Biochemist: The target is a thioesterase from Hyphomicrobiaceae: MSNSDKPDVDLQDRSIYRAWTSHTIRYNDLDPLGHVNNAVYSTFVEAGRTALLQPLFMENASLKIDTVIVRSVMDFHKELRYPGAVDIGTSVLRIGKTSVVFANGIFGRETGVCHASGEAYLVFFDLVERKSTPPPKVFRDALEAVMIG

The starting minibinder has 92 residues: SPRPLPGRRIEVHMGFSDDDGTEADLMVIVDDEEVQDWFKEIPDPEELREGVREAFRAFLASDDDEVIQTFTAENGRKYRVLVRYSPLDDDQ

Backbone model:
Amino acid sequence: MSNSDKPDVDLQDRSIYRAWTSHTIRYNDLDPLGHVNNAVYSTFVEAGRTALLQPLFMENASLKIDTVIVRSVMDFHKELRYPGAVDIGTSVLRIGKTSVVFANGIFGRETGVCHASGEAYLVFFDLVERKSTPPPKVFRDALEAVMIG
Amino acid sequence: SPRPLPGRRIEVHMGFSDDDGTEADLMVIVDDEEVQDWFKEIPDPEELREGVREAFRAFLASDDDEVIQTFTAENGRKYRVLVRYSPLDDDQ
């Protein structure tokens, strides 16, 4: 196994996720046929990453950095249904030189079923130099605290 | 009607090009720090995030298995967002 390979991890395993948010499925999340709108799944996982990153950005605005998603993958396992609630799990799979890879999972709160899971690849950017940059120590430390394991 | 999602994978990839049309692969950007020049004068990150959201919405609204949207940022840099279905890995 090379150092460039990510760990062999089951993204449907609830126990790998270190950070959690919860959301109620709303009537407005439904399409006209009564299914949870497909775009809502992406919105849920983005909210999970935002919950981790937003406080760091707010507390460290003077660092003048941001992140950009450059790749994401989401696997869909079981359709969400209304009414209900989901728990959104987020962990870090790895931290690269200028990048971070998140794992995300959407779980039914009552059932524990994994409805969707995936990965998101983000790159840190220096807003002054307008180029990619290694995550500053405060970000790296916080990301390491939510590493899978 | 919307396609059923279970059993499917959706991938999103962002790519950049310079003025001569040379494109950088998204994975090269993440895995290979030597492509730093593609990030010189990067478009505003919020503009890039909105481009990804727009492409994803267009994909979900279409009947196509793949959508590619090309954008010209306010700073003149071109970028594209590819959204597609792909097969799931058998054991994942």

Where does it sit?

Structural biologist: Along an exposed target strand and the neighboring sheet, helices and loops. All structures here are modelled, and binding effects are predicted from them rather than measured. Each candidate modifies the template, the best design so far, and only improvements carry forward. Mutated residues are the binder's; their contact partners are the target's.

Biochemist: R53 forms a salt bridge with target E46. What does R53E do?

Structural biologist: It is predicted to be strongly deleterious. No reliable pose emerges, plausibly because two negative charges now meet.

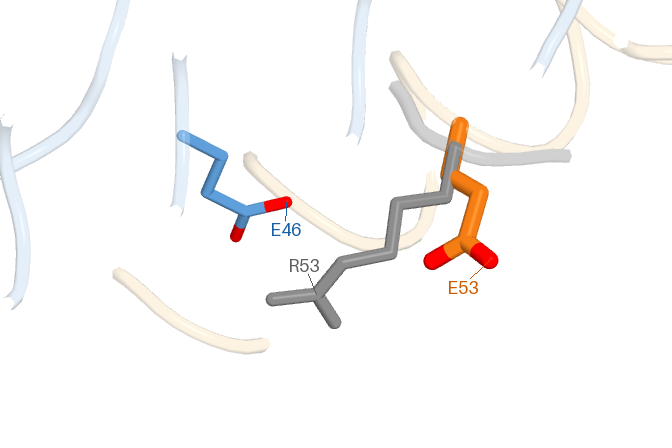
R53E is overlaid on the earlier pose near E46, with the old side chain gray, the new orange and target residues blue. These views use one predicted model apiece and draw its polar contacts as dashes; the description keeps to bonds found in a majority of the models.

Biochemist: And R49I? The arginine pairs with D66 and hydrogen-bonds to the T67 backbone.

Structural biologist: Computed binding goes down sharply, leaving placement uncertain. The likely reason is that isoleucine's side chain can make neither interaction.

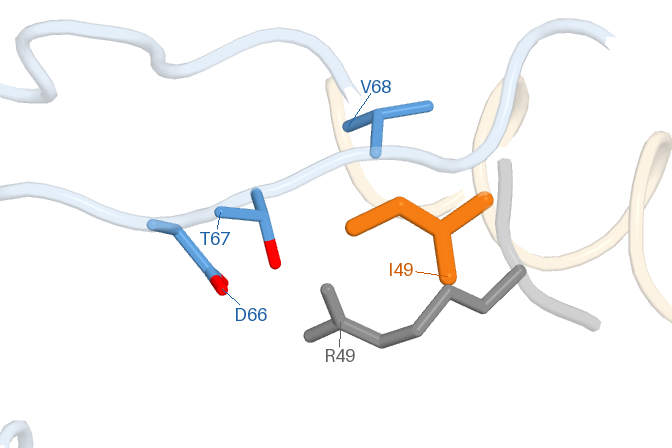
R49I is overlaid near target D66, T67 and V68.

Biochemist: What about G7I, I42M and P45K? G7 bonds to F76's backbone, I42 contacts F125 and R130, and P45 touches D66, V68 and L127.

Structural biologist: The modelled interface deteriorates severely. Without a dependable pose, no single mutation can be blamed.

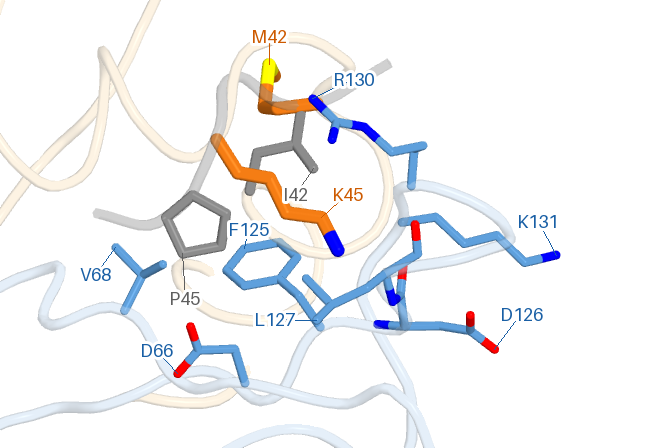
P45K and I42M are overlaid near target D66, F125 and R130.

Biochemist: L26 rests on V70, E33 grazes K97, and L48 meets V68. How do L26M, E33A and L48S fare?

Structural biologist: They are predicted to diminish binding greatly, with no clear docking. Serine may forfeit a hydrophobic contact, though its effect isn't isolated.

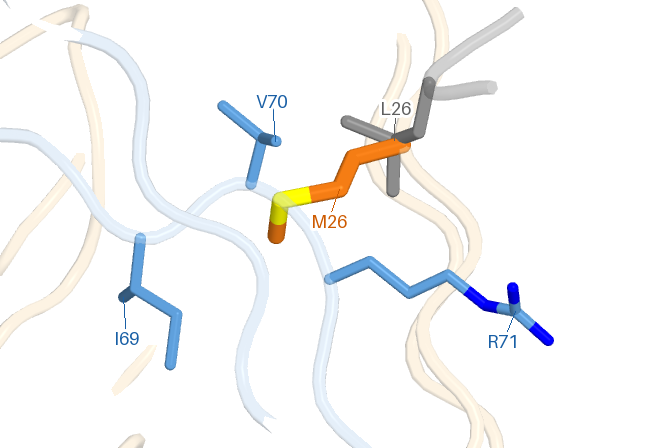
L26M is overlaid near target I69, V70 and R71.

Biochemist: Suppose P45K comes with K40T and L88R, where K40 brushes R130 and L88 touches D75?

Structural biologist: Computed binding drops steeply, and the pose is unresolved. P45K is a recurring suspect, but again has company.

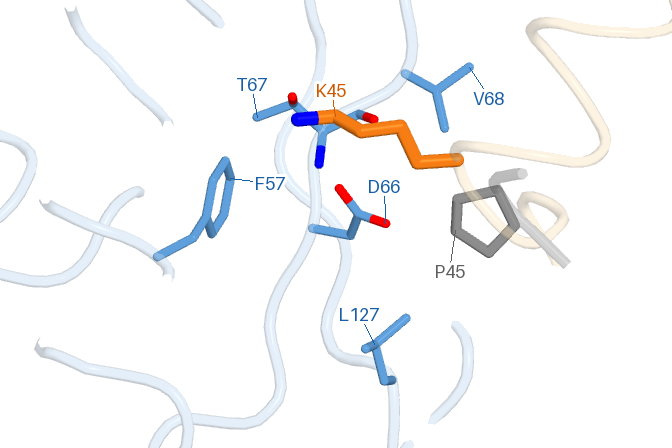
P45K is overlaid near target D66, V68 and L127.

Biochemist: R9 lies against V73 and pairs with D75. What happens with R9E?

Structural biologist: It is predicted to be highly deleterious. No convincing pose forms, probably because D75 repels the glutamate.

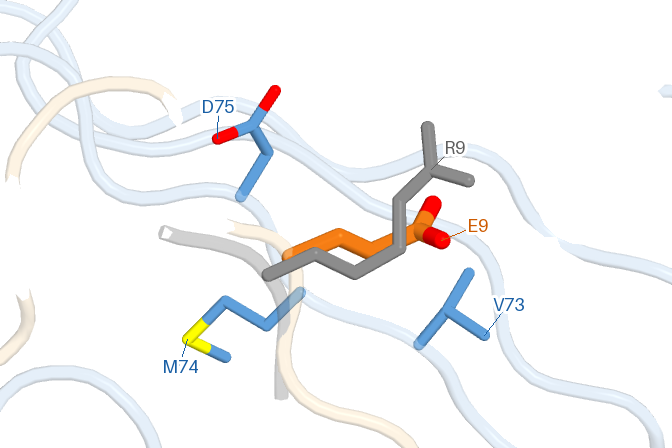
R9E appears beside target V73, M74 and D75.

Biochemist: And F56M, where the second helix leans on S42?

Structural biologist: Computed binding goes up, making this the template. Methionine only grazes S42, so the contacts don't explain the gain.

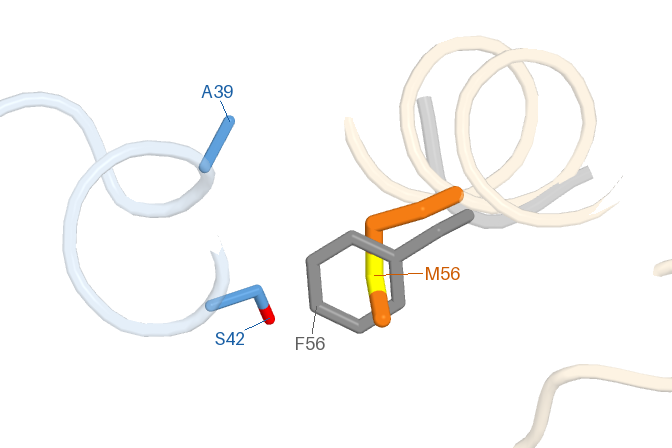
F56M appears beside target A39 and S42.

Biochemist: What about R8W, I42E and P43F? R8 bonds through its backbone to F76, the other two to R130, and I42 also touches F125.

Structural biologist: Together they are predicted to boost binding, and they carry forward. W8 keeps its bond, E42 lies against R130, and F43 covers F125 while bonding to R130's backbone. Aromatic packing and complementary charge may help. The pose also shifts and loses the bridge to target E46, suggesting that bridge is dispensable.

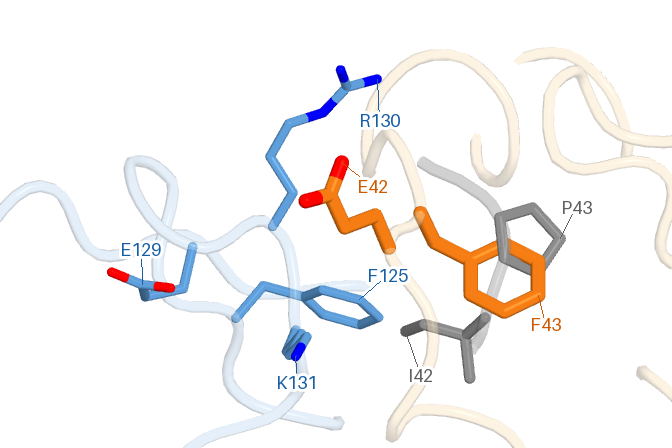
I42E and P43F appear in the new pose near target F125 and R130.

Biochemist: I10 bonds to M74 and touches F76, H13 meets R71, and I29 has no stable partner. What do I10L, H13I and I29D do?

Structural biologist: The modelled interface improves, giving a new template. L10 and I13 preserve those contacts, while D29 gains a salt bridge with R94, a plausible contributor. The binder's N-terminus also rearranges to reach H35.

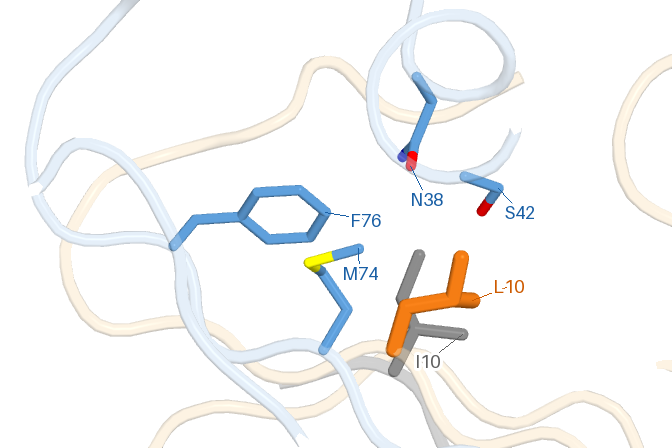
I10L appears beside target M74 and F76.

Biochemist: And V12P, V28A and D29I? The V12 and V28 backbones bond to S72 and R71, respectively, and D29 pairs with R94.

Structural biologist: Computed binding falls sharply. P12 retains a bond to S72, but both loop positions disengage. Losing the salt bridge could hurt, as could proline straining the strand.

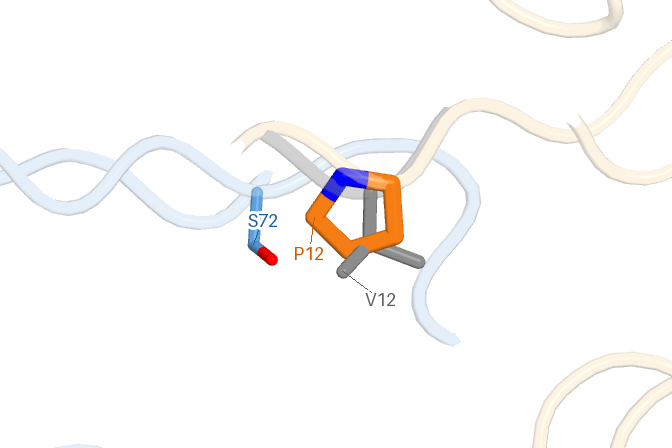
V12P appears beside target S72.

Biochemist: Loop residue V30 nestles among V70, S99, Y121 and V123. What about V30A?

Structural biologist: It is predicted to be deleterious. Alanine merely brushes Y121 and seems too small to fill this largely hydrophobic patch.

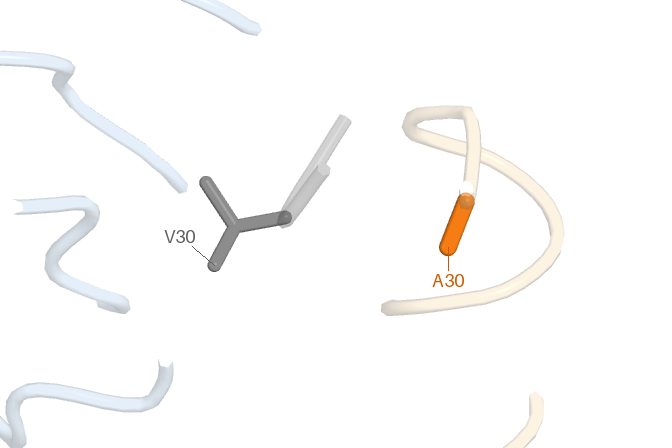
V30A is shown with the old binder overlaid on the new pose.

Biochemist: How about E11D, K40Y and L48F? E11 contacts R71 and V73, K40 skims K131 and S132, and L48 touches V68 and F125.

Structural biologist: The modelled interface deteriorates. Y40 gains broad packing, but D11 loses V73, F48 loses F125, and the bridge to R94 disappears. Those losses may outweigh the gain.

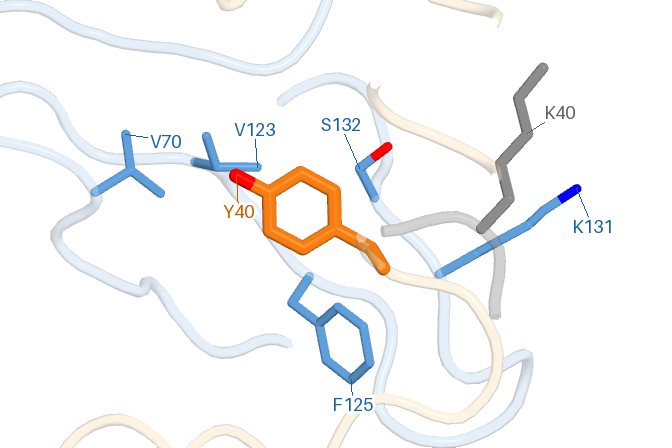
K40Y appears in the new pose near target V70, V123, F125 and S132.

Biochemist: G7 bonds to F76, M27 touches V70, and E41 grazes R130 and K131. What of G7V, M27I and E41A?

Structural biologist: They are predicted to diminish binding. I27 adds a backbone bond to R71, but V7 trades its F76 bond for contact with H77, and the N-terminus releases H35. Glycine's flexibility may matter here.

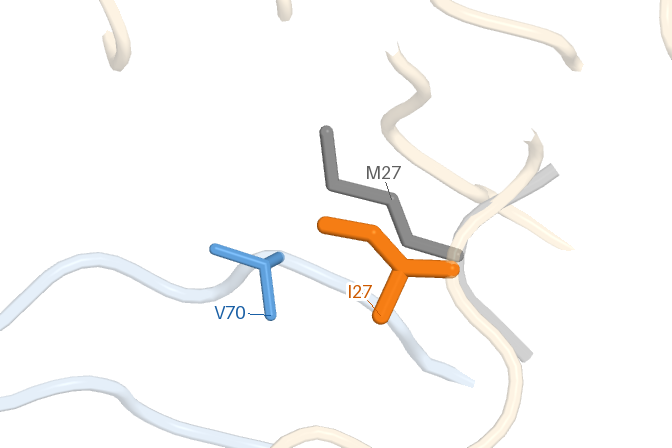
M27I appears beside target V70.

Biochemist: And P4D, L10Q and M27E? P4 sits against N38, Y41 and F76, L10 against F76, and M27 against V70.

Structural biologist: Computed binding goes far down. Q10 keeps its contacts and E27 pairs with R71, but D4 detaches. Replacing nonpolar side chains beside hydrophobic surfaces is probably costly.

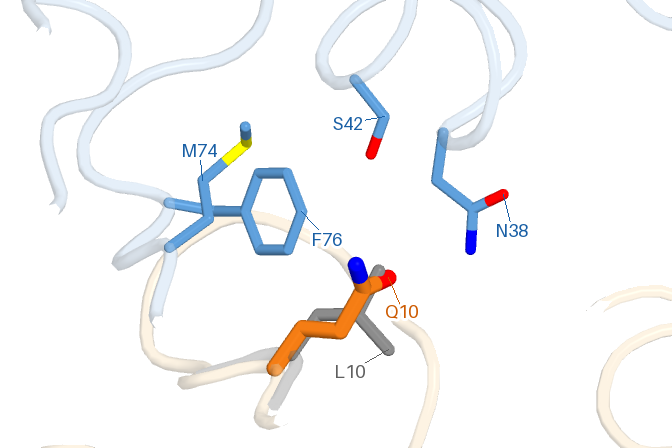
L10Q appears beside target M74 and F76.

Biochemist: What about V12D, F39N and E42Y? V12 bonds to S72, F39 covers V70, V123 and F125, and E42 now pairs with R130.

Structural biologist: The combination is predicted to be deleterious. D12 adds hydrogen bonds to S72, and N39 bonds to S132. These apparently cannot replace the lost aromatic packing and E42's salt bridge.

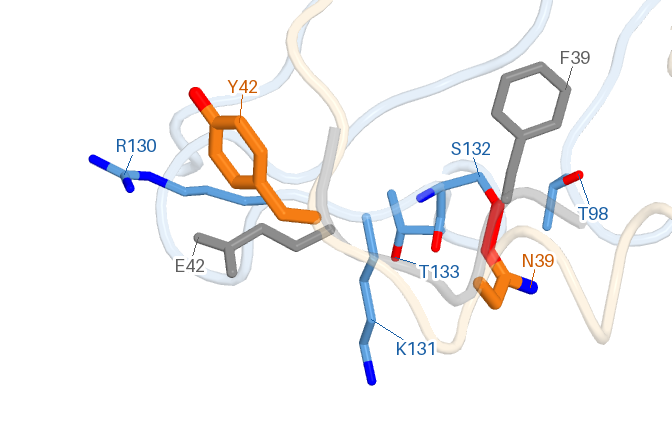
F39N and E42Y appear in the new pose near target R130 and S132.

Biochemist: R9 pairs with D75, L10 touches F76, and E11 pairs with R71. How do R9E, L10I and E11I fare?

Structural biologist: The modelled interface deteriorates drastically, with no trustworthy pose. R9E may suffice, given its earlier effect alone, though E11I also removes a complementary charge.

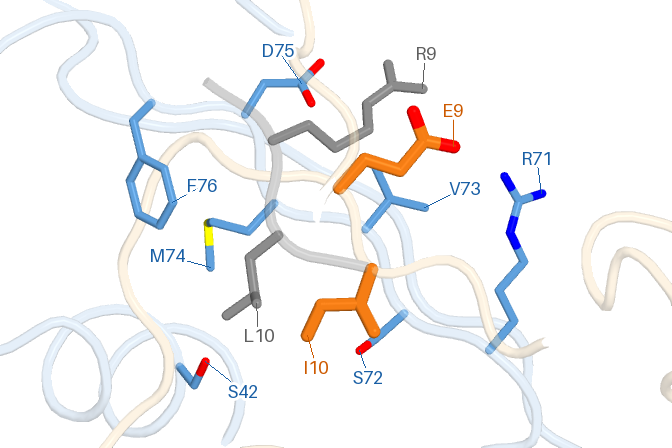
L10I and R9E are overlaid near target V73, D75 and F76.

Biochemist: And R3K, M27A and F43M? R3 hydrogen-bonds to H35, M27 touches V70, and F43 covers F125.

Structural biologist: Computed binding goes down. M43 keeps its contacts, but K3 loses the hydrogen bond and A27 leaves V70; either loss could contribute.

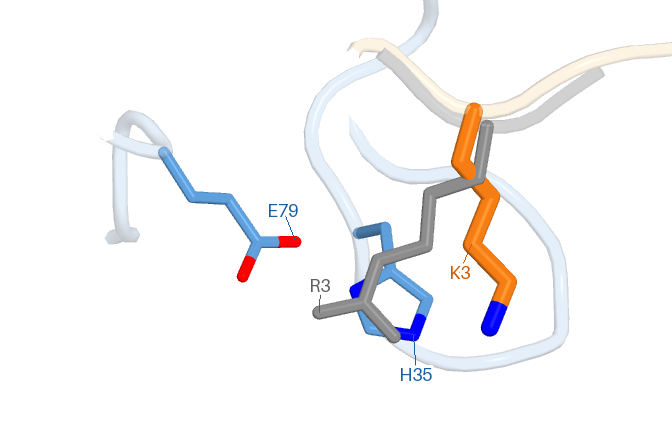
R3K appears beside target H35 and E79.

Biochemist: What about I13W, M27K and P45K? I13 meets R71, M27 meets V70, and P45 touches D66, F125 and L127.

Structural biologist: They are predicted to diminish binding severely. W13 stays on R71, K27 disengages, and K45 pairs with D66 but leaves F125 and L127. Lost hydrophobic packing and disrupted bonds to R71 probably outweigh the new bridge.

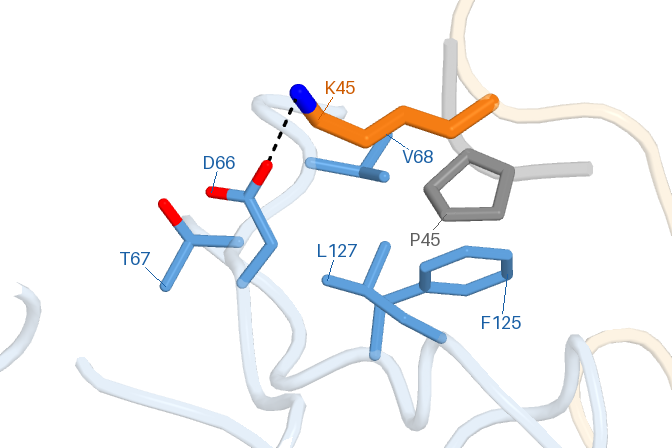
P45K appears beside target D66, V68, F125 and L127.

Biochemist: Which design comes out best?

Structural biologist: The template carrying R8W, I10L, H13I, I29D, I42E, P43F and F56M, whose predicted binding is far better than the start's: SPRPLPGWRLEVIMGFSDDDGTEADLMVDVDDEEVQDWFKEEFDPEELREGVREAMRAFLASDDDEVIQTFTAENGRKYRVLVRYSPLDDDQ

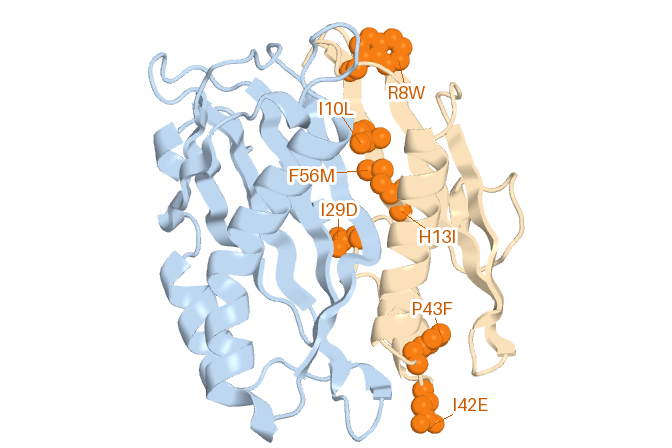
The final complex shows the target pale blue, the binder pale orange and mutated side chains as orange spheres.

Biochemist: So what does this target want?

Structural biologist: The predictions favor a binder strand, residues 7 to 14, pairing its backbone with target V70, S72, M74 and F76. They also favor nonpolar cover: binder P4 and L10 on target F76, and binder M27, V30, F39, F43, P45 and L48 across target V68, V70, V123 and F125. Around these, charges should complement the target, with arginines at 9 and 49 facing D75 and D66, and acids at 11, 29 and 42 facing R71, R94 and R130.

Single mutations argue against glutamate at binder 9 or 53, isoleucine at 49, and shrinking V30. Combinations suggest, less firmly, avoiding lysine at 45, branched residues at 7, and trading hydrophobic packing for extra polar contacts.